# A helical minibinder and its interface with a Rap1a immunity protein domain

The target, a Rap1a immunity protein domain-containing protein from Alphaproteobacteria: MKYIIFLGLFFFFYQVPNQANAYVDGKTLLSGCKDEPGSTMRSICLGYVSAIADIMRSSSVGNRKACLDKKMKLTELIKETVAFIEKSRLDRNKPAAELITVAFSNKYTCEKK

The starting minibinder, 79 residues long: MSREEARRRAREGAEEIRRRVRELMADPDPEAAAELRRAIRRHFRFLRSLLLRAADDPELQAEIFVIYGVLRELLDMLQ

The two are predicted to dock like this:
């Protein structure tokens, strides 16, 4: 009885301390992109992917360019970003914004330039 | 504009939009919905410009990306 109560209090305090950096890394992005629609983690994925896509349609990011079709749906862009990060040898601890930029540059090349 | 002021404007604009979404859900109005969608798209332009100017500040960028995602979901609700 007493040990059960103590273990219950231990699990109550066993919430993972959130000591992560303020920026989102690739691991966090992957987790967010796989989360349920409407969750906070899913909103992180939507924000990172959609914002970078919107920017890259009209300008380069860190000397990287991508040729994104205006008709591409956000769900497609998320799917390709996840696939790229999962298959790549890039460090998933890198900032999510960098990984997305690289993913778009590799997938949606401006080859005919 | 300072980084602290940029943060404040980003958050305050998003909170105002969230408030207006709640009001619209309580009292639907197609004309108000259209205006709110336009307001969200204007805030997106501000947030994108801020992301470009804050290239050396990953903490600010992360905060802006999260706000962008929240507004993206609100915009999708209005369509």
């Amino acid at each position: 009885m007493k040990y059960i109560i103590f273990l219950g209090l231990f699990f109550f305090f066993y919430q993972v301390p959130n000591q992560a950096n303020a920026y989102v890394d690739g691991k966090t992005l992957l987790s967010g992109c796989k989360d349920e629609p409407g969750s906070t983690m899913r909103s992180i994925c939507l924000g990172y992917v959609s914002a970078i896509a919107d920017i890259m349609r009209s300008s380069s990011v860190g000397n990287r360019k991508a040729c994104l079709d205006k008709k591409m749906k956000l769900t497609e862009l998320i799917k390709e970003t996840v696939a790229f990060i999962e298959k790549s040898r890039l460090d998933r601890n890198k900032p999510a914004a960098e990984l997305i930029t690289v993913a778009f540059s590799n997938k949606y090349t401006c080859e005919k330039k | 504009m300072s980084r602290e002021e940029a943060r404040r404007r980003a958050r305050e604009g998003a909170e105002e939009i969230r408030r207006r979404v709640r009001e619209l859900m309580a009292d639907p109005d197609p004309e108000a919905a259209a205006e709110l969608r336009r307001a969200i798209r204007r805030h997106f332009r501000f947030l994108r410009s801020l992301l470009l100017r804050a290239a050396d500040d990953p903490e600010l960028q992360a905060e802006i990306f999260v706000i962008y995602g929240v507004l993206r979901e609100l915009l999708d609700m209005l369509q």

The site centres on a helical stretch of the target from S43 to I55. Helix 2 of the binder meets one end, at the target's D54 and I55. Helix 3 runs along the largely nonpolar middle, formed by the target's G47, Y48, A51 and I52, and also reaches the target loops bearing Y23 and G38.

All structures and binding outcomes described here are computed predictions, and none comes from an assay. Each mutant is built on the best design so far, called the parent, and is compared with it. Mutations are always in the binder.

## The margins and centre of the site

The first mutant combines R to Y at position 48 with E to M at position 73. In the parent, R48 forms a salt bridge with the target's D54 and lies against its I55, while E73 hydrogen-bonds to the target's S43 and G38 backbone and rests on its L46. Predicted affinity falls sharply. The mutant cannot be placed reliably on the target. Lost polar bonds are a plausible cause, but this pairing does not separate the two mutations.

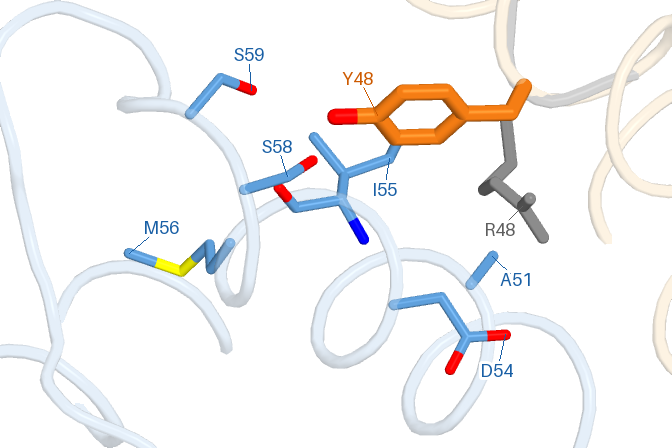
R to Y at position 48, overlaid on the parent's pose near the target's D54 and I55, with the old side chain gray, the new one orange and target residues blue. Here and below, any dashes link polar atoms that lie close in one sampled model; the description keeps to bonds found in a majority of the models.

The next mutant carries L to V at position 36 and E to P at position 59. L36 has no consistent contact with the target, and E59 only grazes the target's A22. This mutant scores above the parent and replaces it, so both mutations carry forward. The binder shifts and P59 settles against A22, while V36 still makes no lasting contact. Proline may suit the beginning of helix 3 and a small nonpolar partner, although either mutation could be responsible.

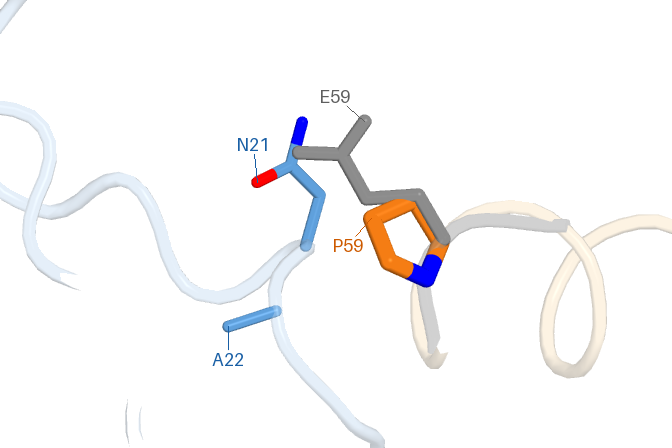
E to P at position 59 beside the target's N21 and A22, with the old binder overlaid on the new pose.

A to L at position 55 is then paired with F to Y at position 65. The binder's A55 sits in a loop without a regular partner, whereas F65 covers the target's G47, Y48, A51 and I52. Predicted affinity is essentially unchanged, and the parent is kept. In a shifted pose, Y65 retains those neighbours and adds the target's A97, while L55 remains unengaged. The central patch appears to accept either aromatic ring.

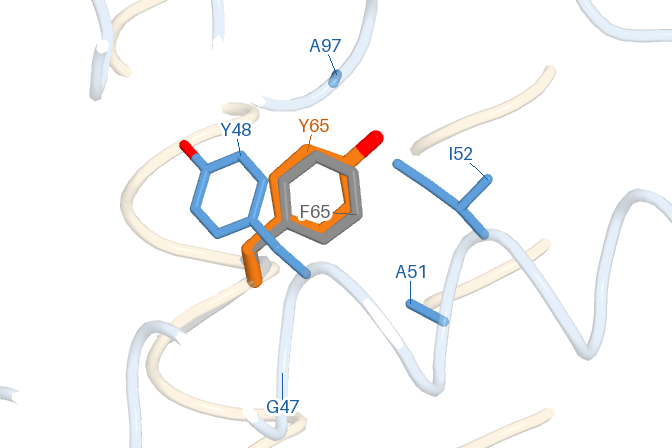
F to Y at position 65 among the target's G47, Y48, A51, I52 and A97, shown in the new pose.

## The charged side chains of the interface

R to Y at position 48 now appears alone, replacing the arginine that pairs with the target's D54 and leans on its I55. The modelled interaction gets much weaker. No dependable pose emerges, so this mutation is damaging even with E73 intact. Tyrosine can donate a hydrogen bond, but it lacks the positive charge that probably matters beside the aspartate.

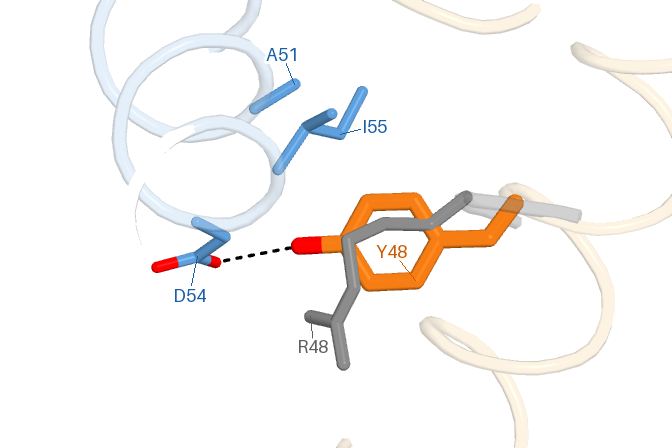
R to Y at position 48 beside the target's A51, D54 and I55.

On helix 3, R to F at position 72 changes another arginine that forms a salt bridge with the target's D54, this one also touching the target's L74. The mutant scores far below the parent. Its placement is uncertain, leaving no new contacts to interpret. A phenyl ring could in principle suit a leucine neighbour, but it offers nothing to replace the charge pairing.

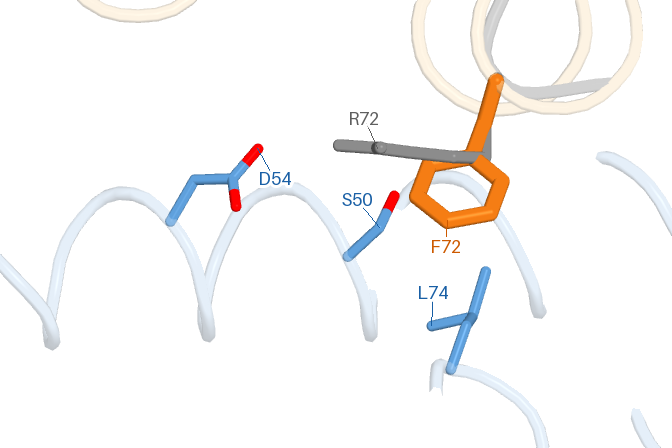
R to F at position 72, overlaid on the parent's pose near the target's S50, D54 and L74.

E to L at position 73 replaces a glutamate that hydrogen-bonds to the target's G38 backbone and contacts its L46. A large fall in predicted affinity follows. The binder moves, and L73 only brushes G38 and L46. A leucine side chain cannot form hydrogen bonds, which suggests that the polar link to this loop is worth more than added hydrophobic surface.

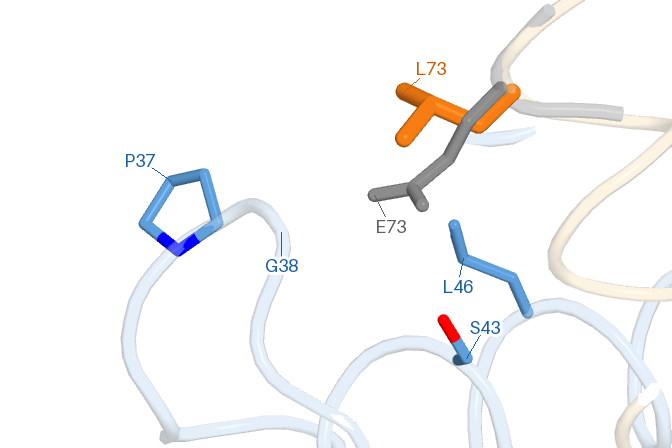
E to L at position 73 near the target's P37, G38, S43 and L46.

R to F at position 48 puts a nonpolar ring in place of the arginine lying against the target's D54 and I55. The mutant underperforms badly in silico and has no well-defined bound position. Since phenylalanine and tyrosine fare alike, the hydroxyl is unlikely to be the issue. The lost salt bridge, or a poor fit for a rigid ring, would explain both.

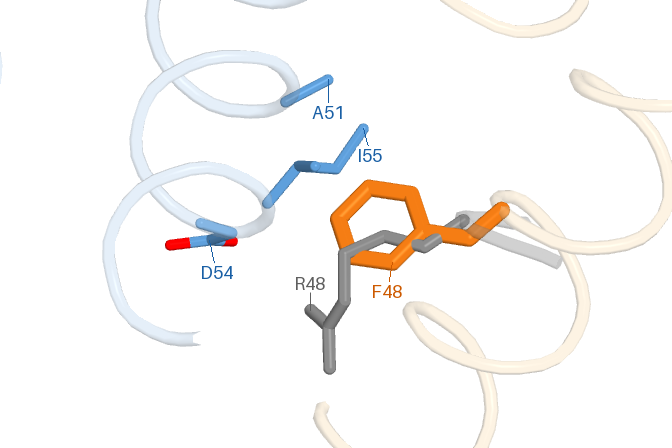
R to F at position 48 beside the target's A51, D54 and I55.

## The binding face of helix 3

A to L at position 62 enlarges a residue that only just reaches the target's V24 and Y48. Predicted affinity rises, and this mutant becomes the parent. With the pose adjusted, L62 sits against the target's Y48. The longer nonpolar side chain probably fills space beside that ring which alanine leaves open.

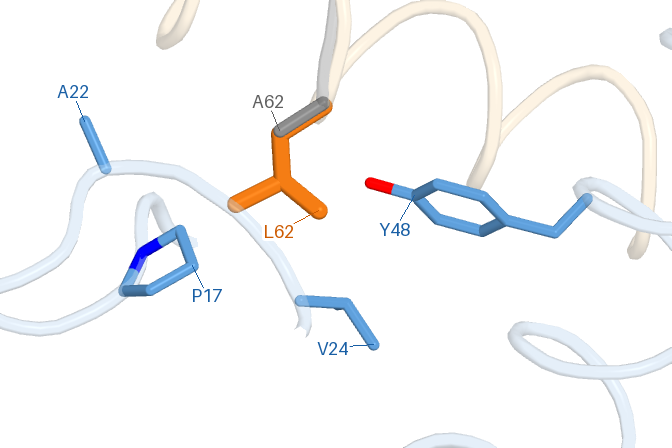
A to L at position 62 near the target's A22, V24 and Y48, shown in the new pose.

P to I at position 59 comes together with Y to F at position 68. P59 contacts the target's A22, and Y68 lies over the target's S50 and A51 while hydrogen-bonding to its D54. The modelled interaction weakens greatly, and no trustworthy pose is found. Phenylalanine lacks the hydroxyl that bonds to D54, making it a reasonable suspect, but losing the proline may also contribute.

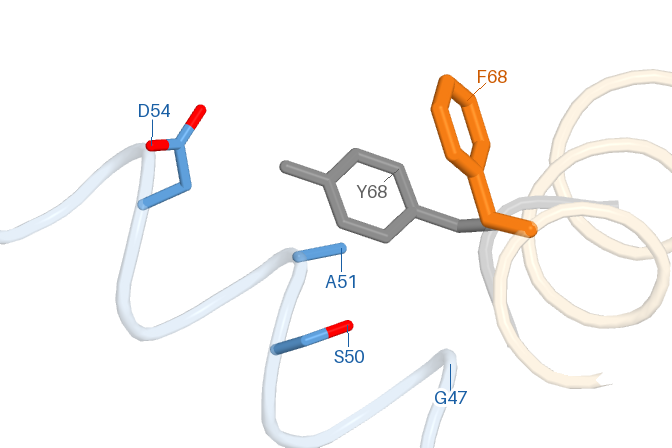
Y to F at position 68 beside the target's G47, S50, A51 and D54.

F to L at position 65 alters the residue seated on the target's Y48, A51 and I52. This mutant scores far below the parent. Of those partners L65 keeps only Y48, and as the binder shifts, L62 loses its own contact with that tyrosine. Hydrophobicity alone seems insufficient here, and a broad ring is probably needed to span the patch.

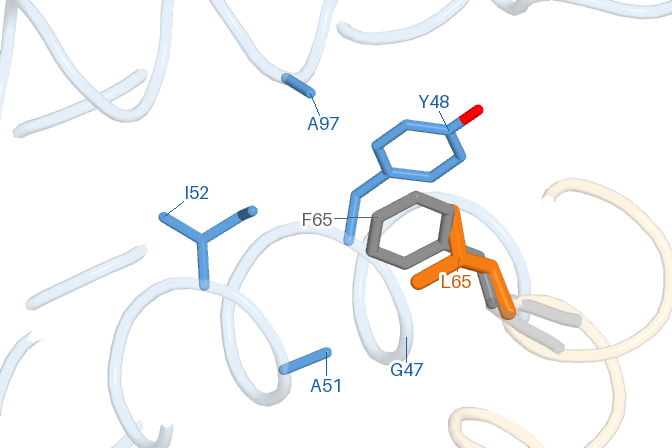
F to L at position 65 among the target's G47, Y48, A51, I52 and A97.

Another mutant joins P to E at position 59 with R to Y at position 72. In this parent, P59 touches the target's A22, and R72 lies along the target's L46 and L74. Predicted affinity drops steeply. In the altered pose E59 still meets A22, and Y72 contacts the target's S50 and L74, so the contacts do not readily explain the size of the loss. It echoes the result for phenylalanine at 72, although the reversion at 59 may share the blame.

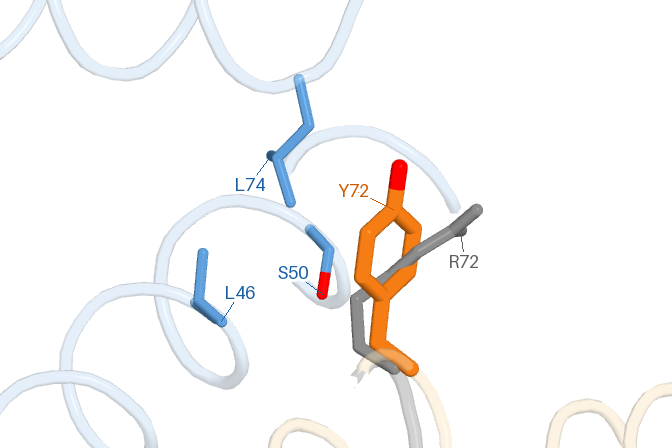
R to Y at position 72 near the target's L46, S50 and L74.

F to L at position 65 is next combined with G to Y at position 69. F65 spans the target's Y48, A51 and I52, while G69 lightly touches its S43, L46 and G47. The pair underperforms by a wide margin in silico, with no reliable placement. L65 is already very costly alone, so the effect of Y69 is unknown, though a large ring could crowd the helices where glycine lets them approach.

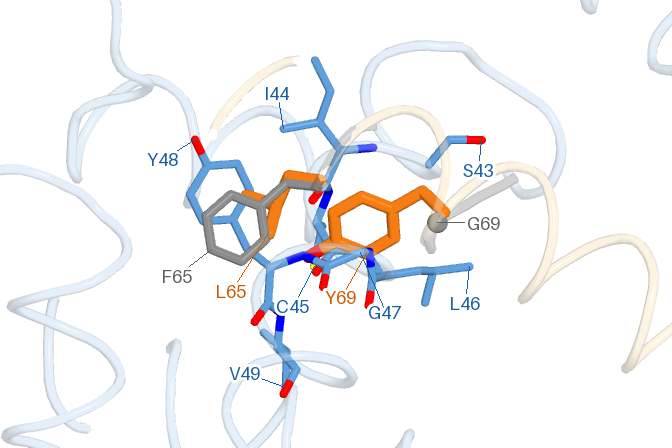
G to Y at position 69 and F to L at position 65, overlaid on the parent's pose along the target's S43 to V49.

L to M at position 62 accompanies F to V at position 65. Both parent residues contact the target's Y48, and F65 also covers its A51 and I52. The modelled interaction becomes far weaker. The binder repositions, with M62 against the target's V24 and I44, and V65 against its I44, G47 and Y48. As with leucine, position 65 loses A51 and I52, which points to the missing ring without excluding an effect of methionine.

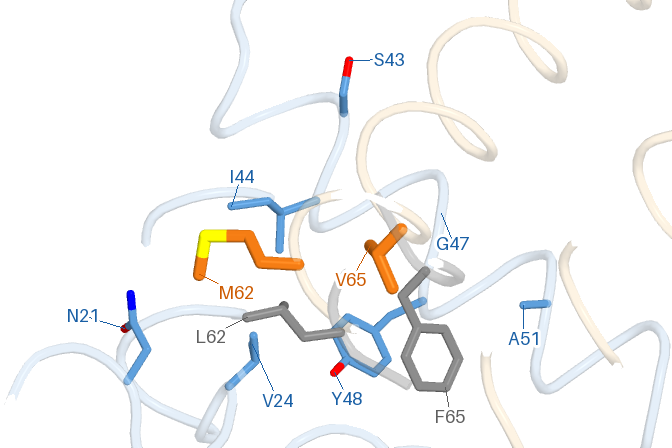
F to V at position 65 and L to M at position 62 near the target's V24, I44, G47, Y48 and A51.

## The target surface from G38 to L46

E to R at position 73 is paired with L to A at position 74. E73 bonds to the target's S43 and G38 backbone and touches its L46, while the binder's L74 has no persistent target contact. The mutant scores about level with the parent, which is retained. In a shifted pose, R73 lies against G38 and hydrogen-bonds to its backbone, and A74 stays unengaged. Tolerance of this charge reversal suggests that reach and hydrogen bonding matter more here than the sign of the charge.

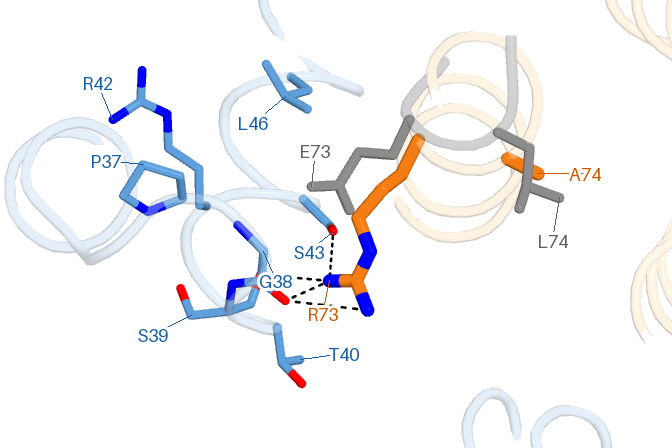
E to R at position 73 and L to A at position 74, with the target's P37, G38, S43 and L46.

V to Y at position 66 changes a residue in marginal contact with the target's I44. The mutant outperforms the parent in silico and takes its place. Y66 lies across the target's T40, S43 and I44. As the pose shifts, the binder's L62 moves from the target's Y48 to its I44, and the binder's L51 leaves the target's I55. The surface newly covered by the ring probably outweighs what is given up.

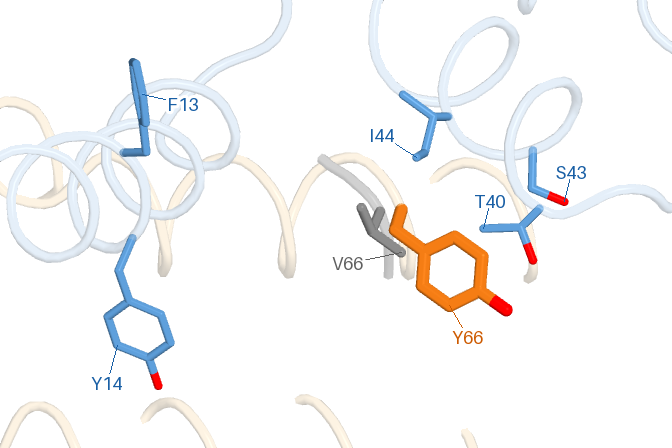
V to Y at position 66 beside the target's T40, S43 and I44.

E to T at position 73 shortens the side chain that bonds to the target's G38 backbone and S43 and rests on its L46. Predicted affinity falls, and the parent stands. T73 merely skims L46, the binder shifts, and R72 loses the salt bridge it makes with the target's D54 in this parent. Threonine is polar but apparently too short to reach the loop.

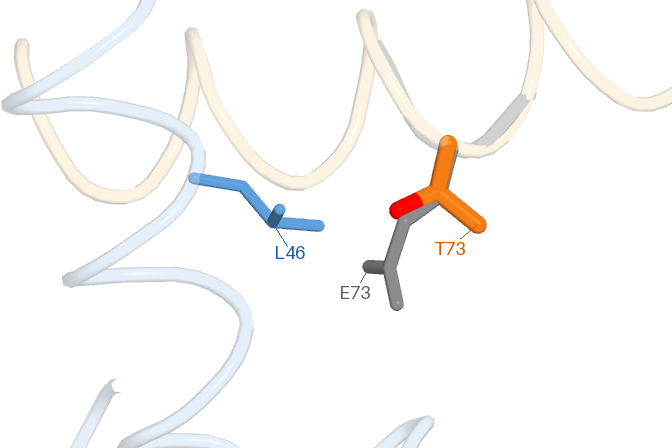
E to T at position 73 near the target's L46, shown in the new pose.

## The interface as a whole

The best design overall: MSREEARRRAREGAEEIRRRVRELMADPDPEAAAEVRRAIRRHFRFLRSLLLRAADDPPLQLEIFYIYGVLRELLDMLQ

It scores far above the starting design and has a confidently predicted interface. It carries L to V at position 36, E to P at position 59, A to L at position 62 and V to Y at position 66.

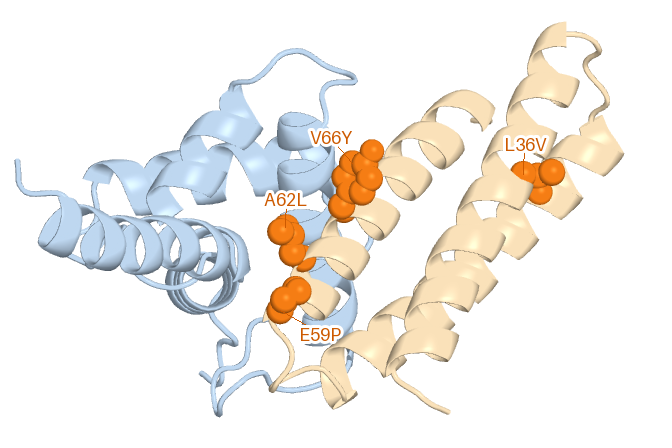
The final complex, with the target pale blue, the binder pale orange and side chains that differ from the start as orange spheres.

The predictions favor a binder with an aromatic centre flanked by polar anchors. Position 65 calls for a ring over the target's Y48, A51 and I52, with phenylalanine retained and tyrosine apparently tolerated. Leucine at 62 and tyrosine at 66 extend the packing around the target's I44. Proline at 59 and valine at 36 are supported only as a pair.

Around the target's D54, the predictions favor arginines at binder positions 48 and 72 and, less certainly, a hydrogen-bonding tyrosine at 68. At the other end, position 73 is best served by a long polar side chain that reaches the target's G38 backbone. The choices to avoid are aromatic replacements for either arginine, smaller aliphatic residues at 65, and nonpolar or short residues at 73.